Reshaping a nanobody against a LysR substrate binding domain

The target is a LysR substrate binding domain protein from Gammaproteobacteria: MAQLDSGKLDCAILAQVKETDPFIVVPLFEEPMKLAIYEGHSWQGRDTIEMNELSGEKLLMLEDGHCLRDQAMGFCFQAGAKEDTHFRATSLETLRNMVAAGSGITLLPDLAVPHESCRDGICYLNCIHPEPKRTVVLVYRPGSPLRGRYEQLAEAIYNLMSSYYSNKAR

The starting nanobody, numbered sequentially along its chain: QVQLVESGGGLVQPGGSLRLSCVDSRSLSGVVISNWYRQAPGKERELVAALLNGDYTKYADSVKGRFTISRDNAKNTVYLQMRDLKPEDTAVYYCNLVDLFFLSESPWGQGTQVTVSS

Here is the predicted structure of the unmutated complex.
């Protein structure tokens, strides 16, 4: 958003914006979040977890300034969970390493989760009731001379992700 | 800081082949959509191909069966292999990469010219 506001970029792809914005917003897809736990966690072996089961739990988060952090914090608060303020990760790799080391659990978007139920010391659970989801959108500046290009990009991503999720479902 | 560099364009005869490259200096999360699009003189921009993580692809109808998008994560490079080139493929080709984990900005490359003529 900052580079859009500065005029350096006319277009960005980000999670759903909350407030009135002068930019045009094109929805692309919905992406569920999954719970990442370390191998040996008491929930290992489950296929699903109810969101209310996170009540009282502490979750690892990314540093401030990441869009994923704000979304994960929202789901965390709705479930009655808290941020683990001792550990903030600067990257996906650091966050995964902290979970694998047993430092905590976290929420990750589905596209960042491997197909295996467990990999590299981390196990992944489907969250339900409710399923935490984010809406991914393309935003662009009104009146941009590249509007057609952005709309074609949005259509391509929408079609790609629709095919991807159809294949993943079988 | 972010740098996308397209290369591999040039002049080719009809029926020929070219491989375009797009190099990205970013350290991405590995959840990346790679896009190629083109603009011919006097025409609107057209999205040519899209790729998710090296597994899932979509192509414009006009290039299906002739063009292949691929990605080499070790080289941080996205390719567009173009075969059976036609004069209608003459355009500037642009690359775009999107990080879907952190939902990064979508920068544009400078483009590379492809000309197909006898």
């Amino acid at each position: 958003m900052a580079q859009l506001d500065s005029g350096k970029l006319d277009c960005a792809i980000l999670a759903q914006v909350k407030e009135t914005d002068p930019f045009i917003v094109v929805p692309l897809f919905e992406e569920p979040m999954k719970l990442a736990i370390y191998e040996g966690h008491s929930w290992q072996g489950r296929d699903t977890i109810e969101m209310n089961e996170l009540s009282g739990e502490k979750l690892l988060m990314l540093e401030d300034g990441h869009c994923l952090r704000d979304q994960a914090m929202g789901f965390c608060f709705q479930a009655g969970a808290k941020e683990d303020t001792h550990f903030r990760a600067t990257s996906l790799e650091t966050l995964r390493n902290m979970v694998a080391a047993g430092s905590g659990i976290t929420l990750l978007p589905d596209l960042a989760v491997p197909h295996e139920s467990c990999r590299d010391g981390i196990c992944y659970l489907n969250c339900i009731h409710p399923e935490p989801k984010r809406t991914v959108v393309l935003v662009y500046r009104p009146g941009s001379p590249l509007r057609g290009r952005y709309e074609q990009l949005a259509e391509a991503i929408y079609n790609l992700m629709s095919s991807y999720y159809s294949n993943k479902a079988r | 800081q972010v740098q996308l560099v397209e290369s591999g364009g040039g002049l080719v005869q009809p029926g020929g082949s070219l491989r375009l490259s797009c190099v990205d200096s970013r350290s991405l999360s590995g959840v990346v959509i790679s896009n190629w699009y083109r603009q011919a003189p006097g025409k609107e921009r057209e999205l040519v191909a899209a790729l998710l993580n090296g597994d899932y692809t979509k192509y414009a109808d006009s290039v299906k069966g002739r063009f292949t998008i691929s990605r080499d994560n070790a080289k941080n490079t996205v390719y567009l292999q173009m075969r059976d080139l036609k004069p209608e493929d003459t355009a500037v080709y642009y690359c775009n990469l999107v990080d879907l984990f952190f939902l990064s900005e979508s920068p544009w490359g400078q483009g590379t010219q492809v000309t197909v003529s006898s």

All structures and binding effects here are model predictions, not experimental measurements.

The first step is Y56→G/F101→S. The nanobody's Y56, in CDR2, rests against target Y164, while F101, in CDR3, sits among target L68, L92, L108, P109 and A112. Predicted binding is sharply reduced, and the model cannot place the nanobody reliably. Stripping away both aromatic rings probably removes too much hydrophobic contact.

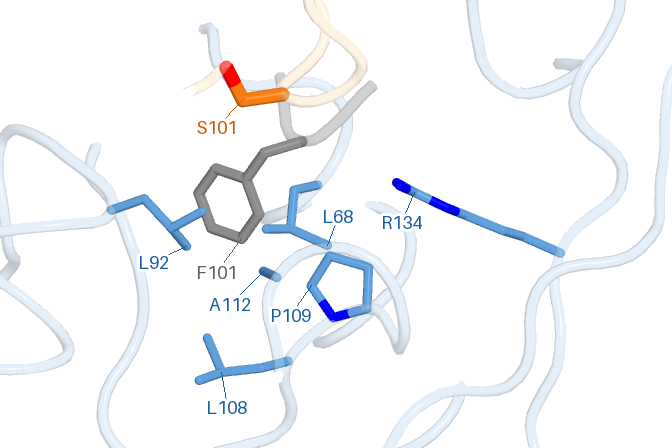
F101→S near target L92, L108 and P109, with the old side chain gray, the new one orange and target residues blue. Here and below, any dashes link polar atoms that lie close in one sampled model; a bond that most other predictions lack is treated as absent in the text.

Back on the starting design, L28→I changes a CDR1 residue with no consistent target contact. Predicted binding is improved, and this becomes the best design so far. I28 stays off the target too, and although contacts shift elsewhere, with binder I33 reaching target M161, they do not clearly explain the gain.

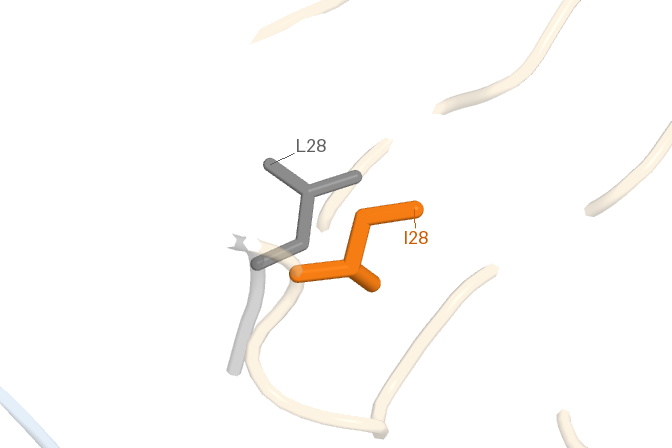
L28→I, with no target residue close enough to draw.

Next comes F101→V, where the ring now touches target L62 as well as its earlier partners. Computed binding goes down. Valine meets target L111 and A112 and makes a backbone hydrogen bond to R134, but it seems too short to reach the cluster of leucines.

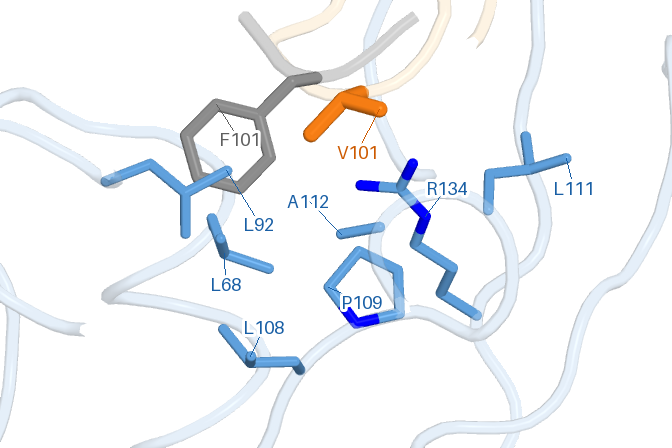
F101→V among target L68, L92, L108, L111 and A112.

L100→F/F101→L swaps that same phenylalanine with its neighbor, which lies against target F29 and L111 and hydrogen bonds to R134 through its backbone. The variant is a poorer predicted binder. F100 keeps that bond and trades target L111 for I13 and V136, while L101 loses L62, L108 and A112. Either substitution could be responsible.

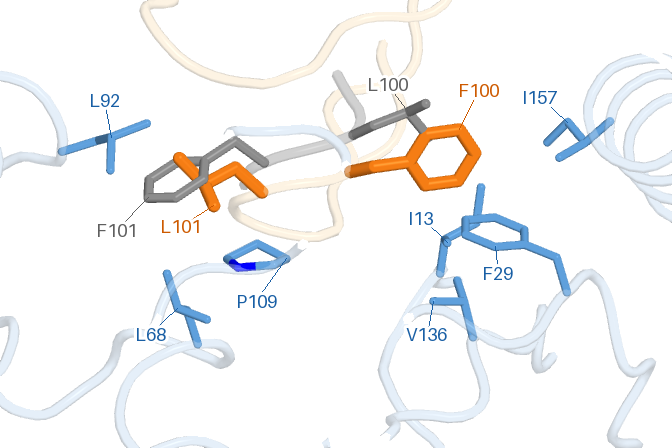
L100→F/F101→L with target I13, F29, L92, P109 and V136.

L100→M changes only the leucine beside target F29, L111 and R134. Predicted affinity falls steeply. Methionine merely grazes R134, the nanobody shifts, and its I33 leaves target I157 and L160. The leucine may hold the loop in a way that a flexible, unbranched chain cannot.

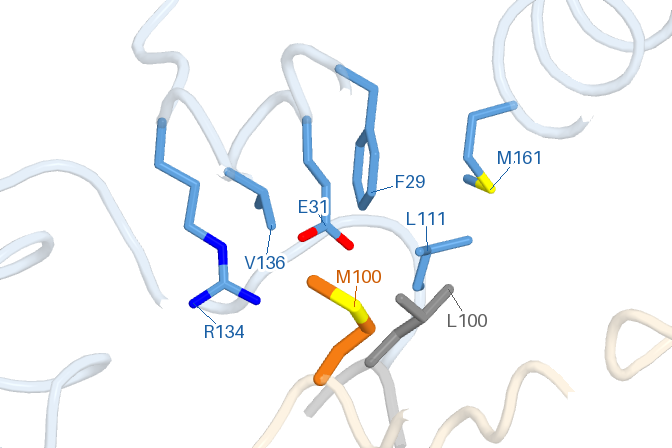
L100→M near target F29, L111 and R134.

In L51→N/E105→L, the CDR2 leucine has no lasting target contact, while the CDR3 glutamate forms a salt bridge with target R149 and touches L153. Computed binding goes up, and both substitutions are kept. L105 lies against target I13 and L153, and N51 only brushes L160. Hydrophobic contact may be worth more here than the salt bridge, though neither substitution is tested alone.

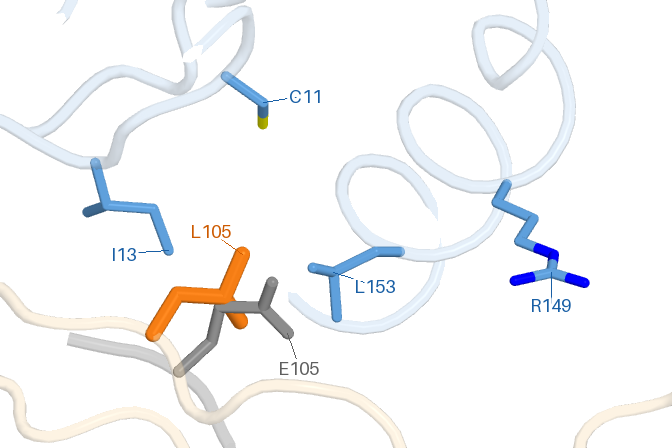
E105→L with target C11, I13, R149 and L153.

The next step is I33→L/Y56→H/F101→W. Binder I33 touches target I157, L160 and M161; Y56 lies along L160, S163 and Y164, hydrogen bonding to S163 and N167; F101 occupies its leucine cluster. Predicted binding is reduced. L33 keeps the same partners and H56 still makes hydrogen bonds, but W101 retains only target L92 and A112. Tryptophan may be too bulky, although the other substitutions could contribute.

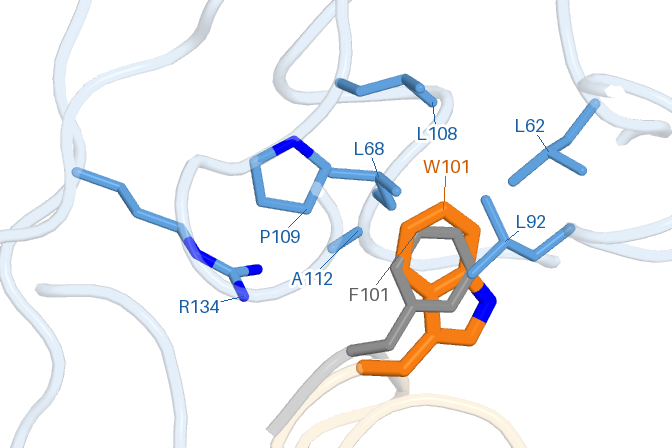
F101→W among target L62, L92, L108 and A112.

Y56→F/N96→I/F102→P removes that tyrosine's hydroxyl and replaces two CDR3 residues at the fringe of contact, N96 near target L153 and F102 near L62 and T90. Predicted affinity rises, making this the best design so far. F56 lies along target L160, S163, Y164 and N167, I96 settles against L153, and P102 meets L62, D64 and G65. Binder F101 also gains target G65 and H66. Added hydrophobic contact and a stiffer loop are plausible reasons, with the credit undivided.

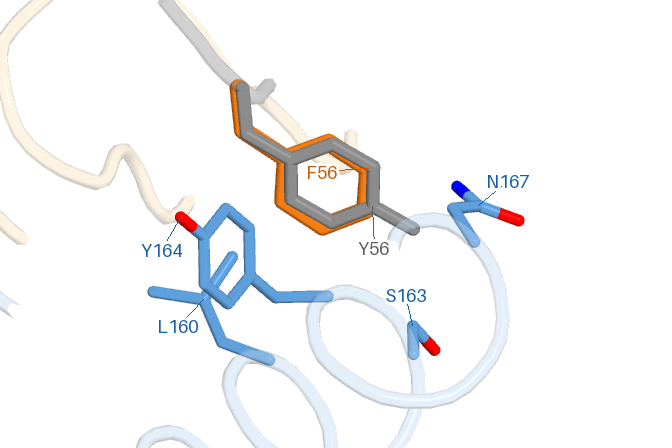
Y56→F beside target L160, S163, Y164 and N167.

L103→I/L105→V alters two CDR3 leucines. The first touches target I13, L14, A15, R134 and V136, the second C11, I13 and L153. Computed binding goes down. I103 loses A15 and R134, and V105 keeps only I13. Both new side chains branch close to the backbone and probably lack leucine's reach.

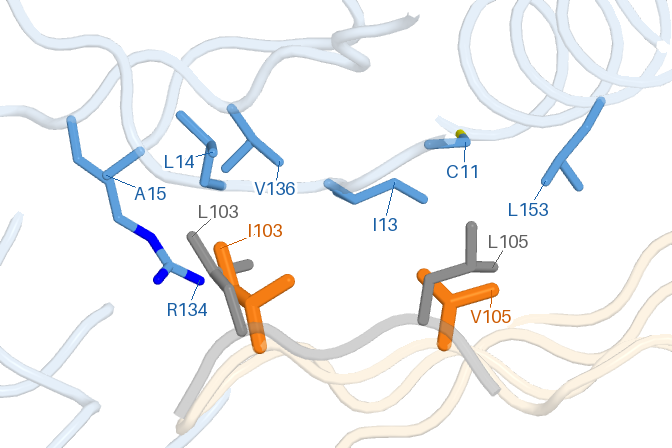
L103→I/L105→V with target C11, I13, A15, R134 and L153.

In L52→Y/K58→S/L105→V, the same shortening at 105 accompanies two CDR2 changes. Binder L52 touches target M161 and Y164, and K58 lies against L160 and hydrogen bonds to S163. The result is a much poorer predicted binder with no dependable placement. Tyrosine might crowd the target helix and serine fall short of it, but the cause is unresolved.

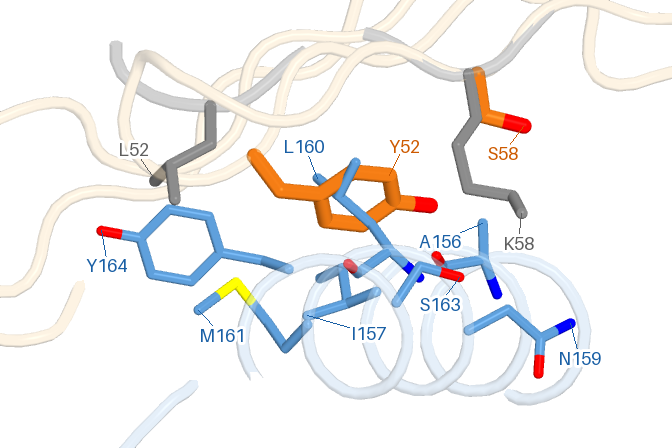
L52→Y/K58→S laid onto the earlier design's pose, near target L160, M161, S163 and Y164.

N53→D/F101→T changes a CDR2 asparagine that skims target L111, along with the ring now touching L62, G65, H66, L92, L108 and P109. Predicted binding is reduced. D53 makes no regular contact, and T101 reaches only target L92 and A112. A small, polar side chain likely leaves this hydrophobic site underfilled.

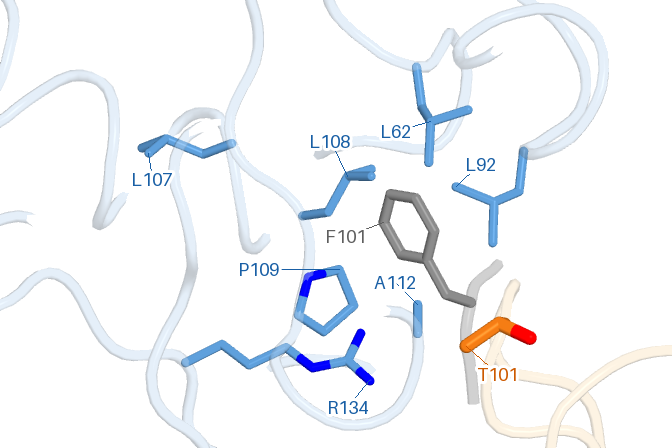
F101→T among target L62, L92, L108 and A112.

Then comes N51→L/F101→L/P102→F. Binder N51 brushes target L160, F101 fills the site around L92, and P102 rests on L62, D64 and G65. Predicted affinity falls a long way. L51 is out of steady contact, L101 holds just L92, P109 and A112, and F102 touches only H66. The CDR3 tip seems to lose much of its grip on the target's L62–H66 loop.

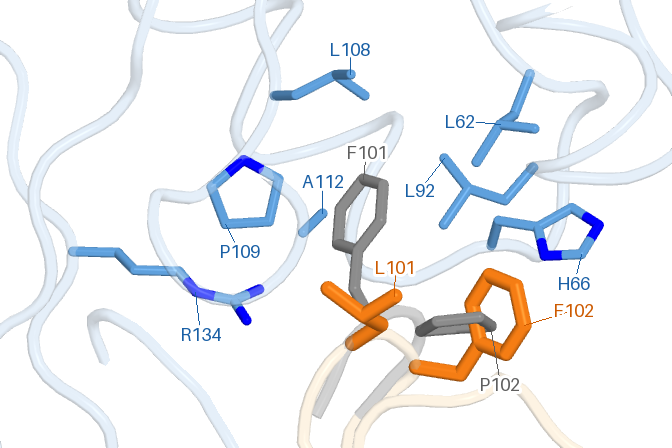
F101→L/P102→F with target L62, H66, L92 and P109.

N51→L/P102→F makes the same changes near target L160 and the L62–H66 loop while leaving F101 in place. Computed binding goes down, though less than before, which points to a cost from leucine at 101. F102 touches target H66 and S91, and F101 loses G65 and H66. Proline may help position its neighbor, but a role for N51 cannot be excluded.

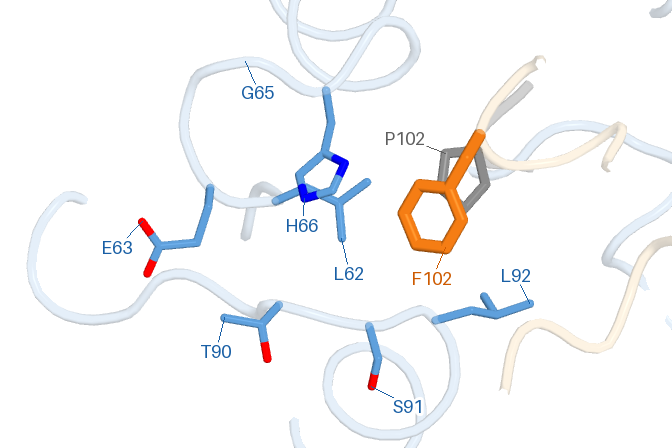
P102→F near target L62, G65, H66 and S91.

F56→Y/L105→I restores the hydroxyl on the ring lying along target L160, S163, Y164 and N167, and reshapes the leucine touching C11, I13 and L153. Predicted binding is essentially unchanged, and the variant is not carried forward. Y56 hydrogen bonds to target S163 and N167, while binder K58 loses its bond to S163 and I105 gives up C11. These trades may roughly cancel.

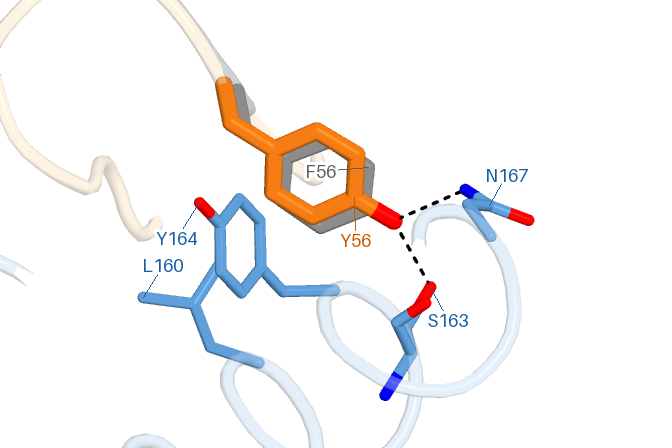
F56→Y beside target L160, S163, Y164 and N167.

I96→L/L105→W replaces two binder residues that share target L153, with L105 also touching C11 and I13. This is a poorer predicted binder. L96 keeps its contact, whereas W105 exchanges L153 for Y150. The large ring may fit badly between the target's strand and helix, though the change at 96 could matter too.

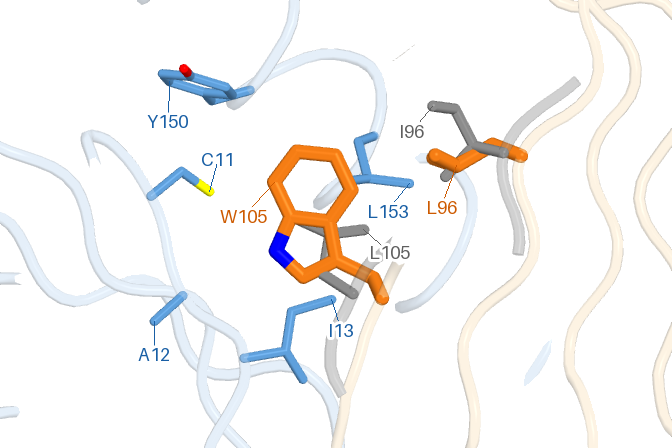
I96→L/L105→W with target C11, I13, Y150 and L153.

L103→D puts a charge in place of the leucine that spans target I13, L14, A15, R134 and V136. Predicted binding is greatly reduced. Aspartate forms a salt bridge with R134 but otherwise touches only L14, and binder F101 loses target G65, H66 and L108. The ion pair apparently cannot repay the lost hydrophobic contact and the disturbed loop.

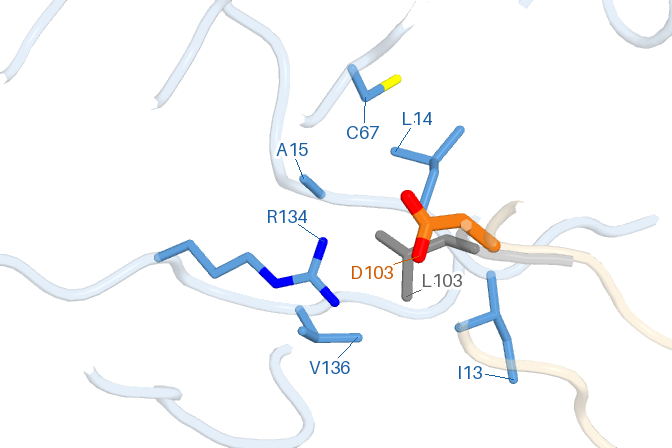
L103→D with target I13, L14, A15, R134 and V136.

The best design overall carries L28→I/L51→N/Y56→F/N96→I/F102→P/E105→L and is a far better predicted binder than the start, with a confidently modelled interface: QVQLVESGGGLVQPGGSLRLSCVDSRSISGVVISNWYRQAPGKERELVAANLNGDFTKYADSVKGRFTISRDNAKNTVYLQMRDLKPEDTAVYYCILVDLFPLSLSPWGQGTQVTVSS

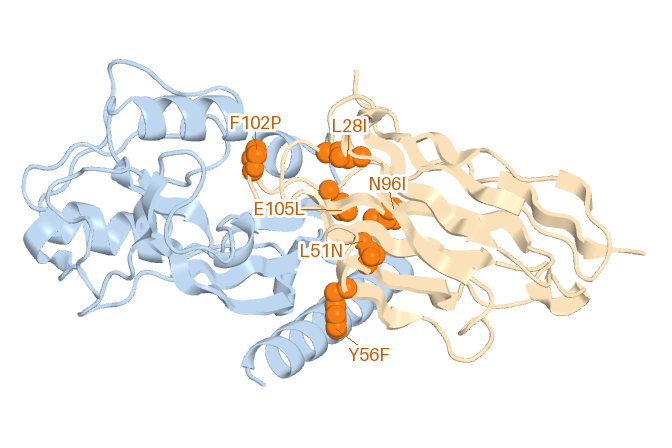
The final complex, with the target pale blue, the binder pale orange and side chains that differ from the start as orange spheres.

Against this target, the predictions favor a largely hydrophobic CDR3. They prefer phenylalanine at 101, among target L62, L92, L108 and P109, since every variant with something smaller or larger there fares worse. Leucine suits 100, by target F29, and 103, across I13, L14, A15 and V136. The best combination also has proline at 102 against the target's L62–H66 loop, isoleucine at 96 on L153, and leucine at 105 between I13 and L153, where isoleucine appears tolerable.

Along the target helix from I157 to N167, the predictions favor keeping the binder's I33, L52 and K58, with phenylalanine or tyrosine at 56. I28 is also preferred, for reasons the contacts leave open. The clearest things to avoid are methionine at 100, a shorter side chain at 101, and giving up the hydrophobic contact at 103 for a salt bridge.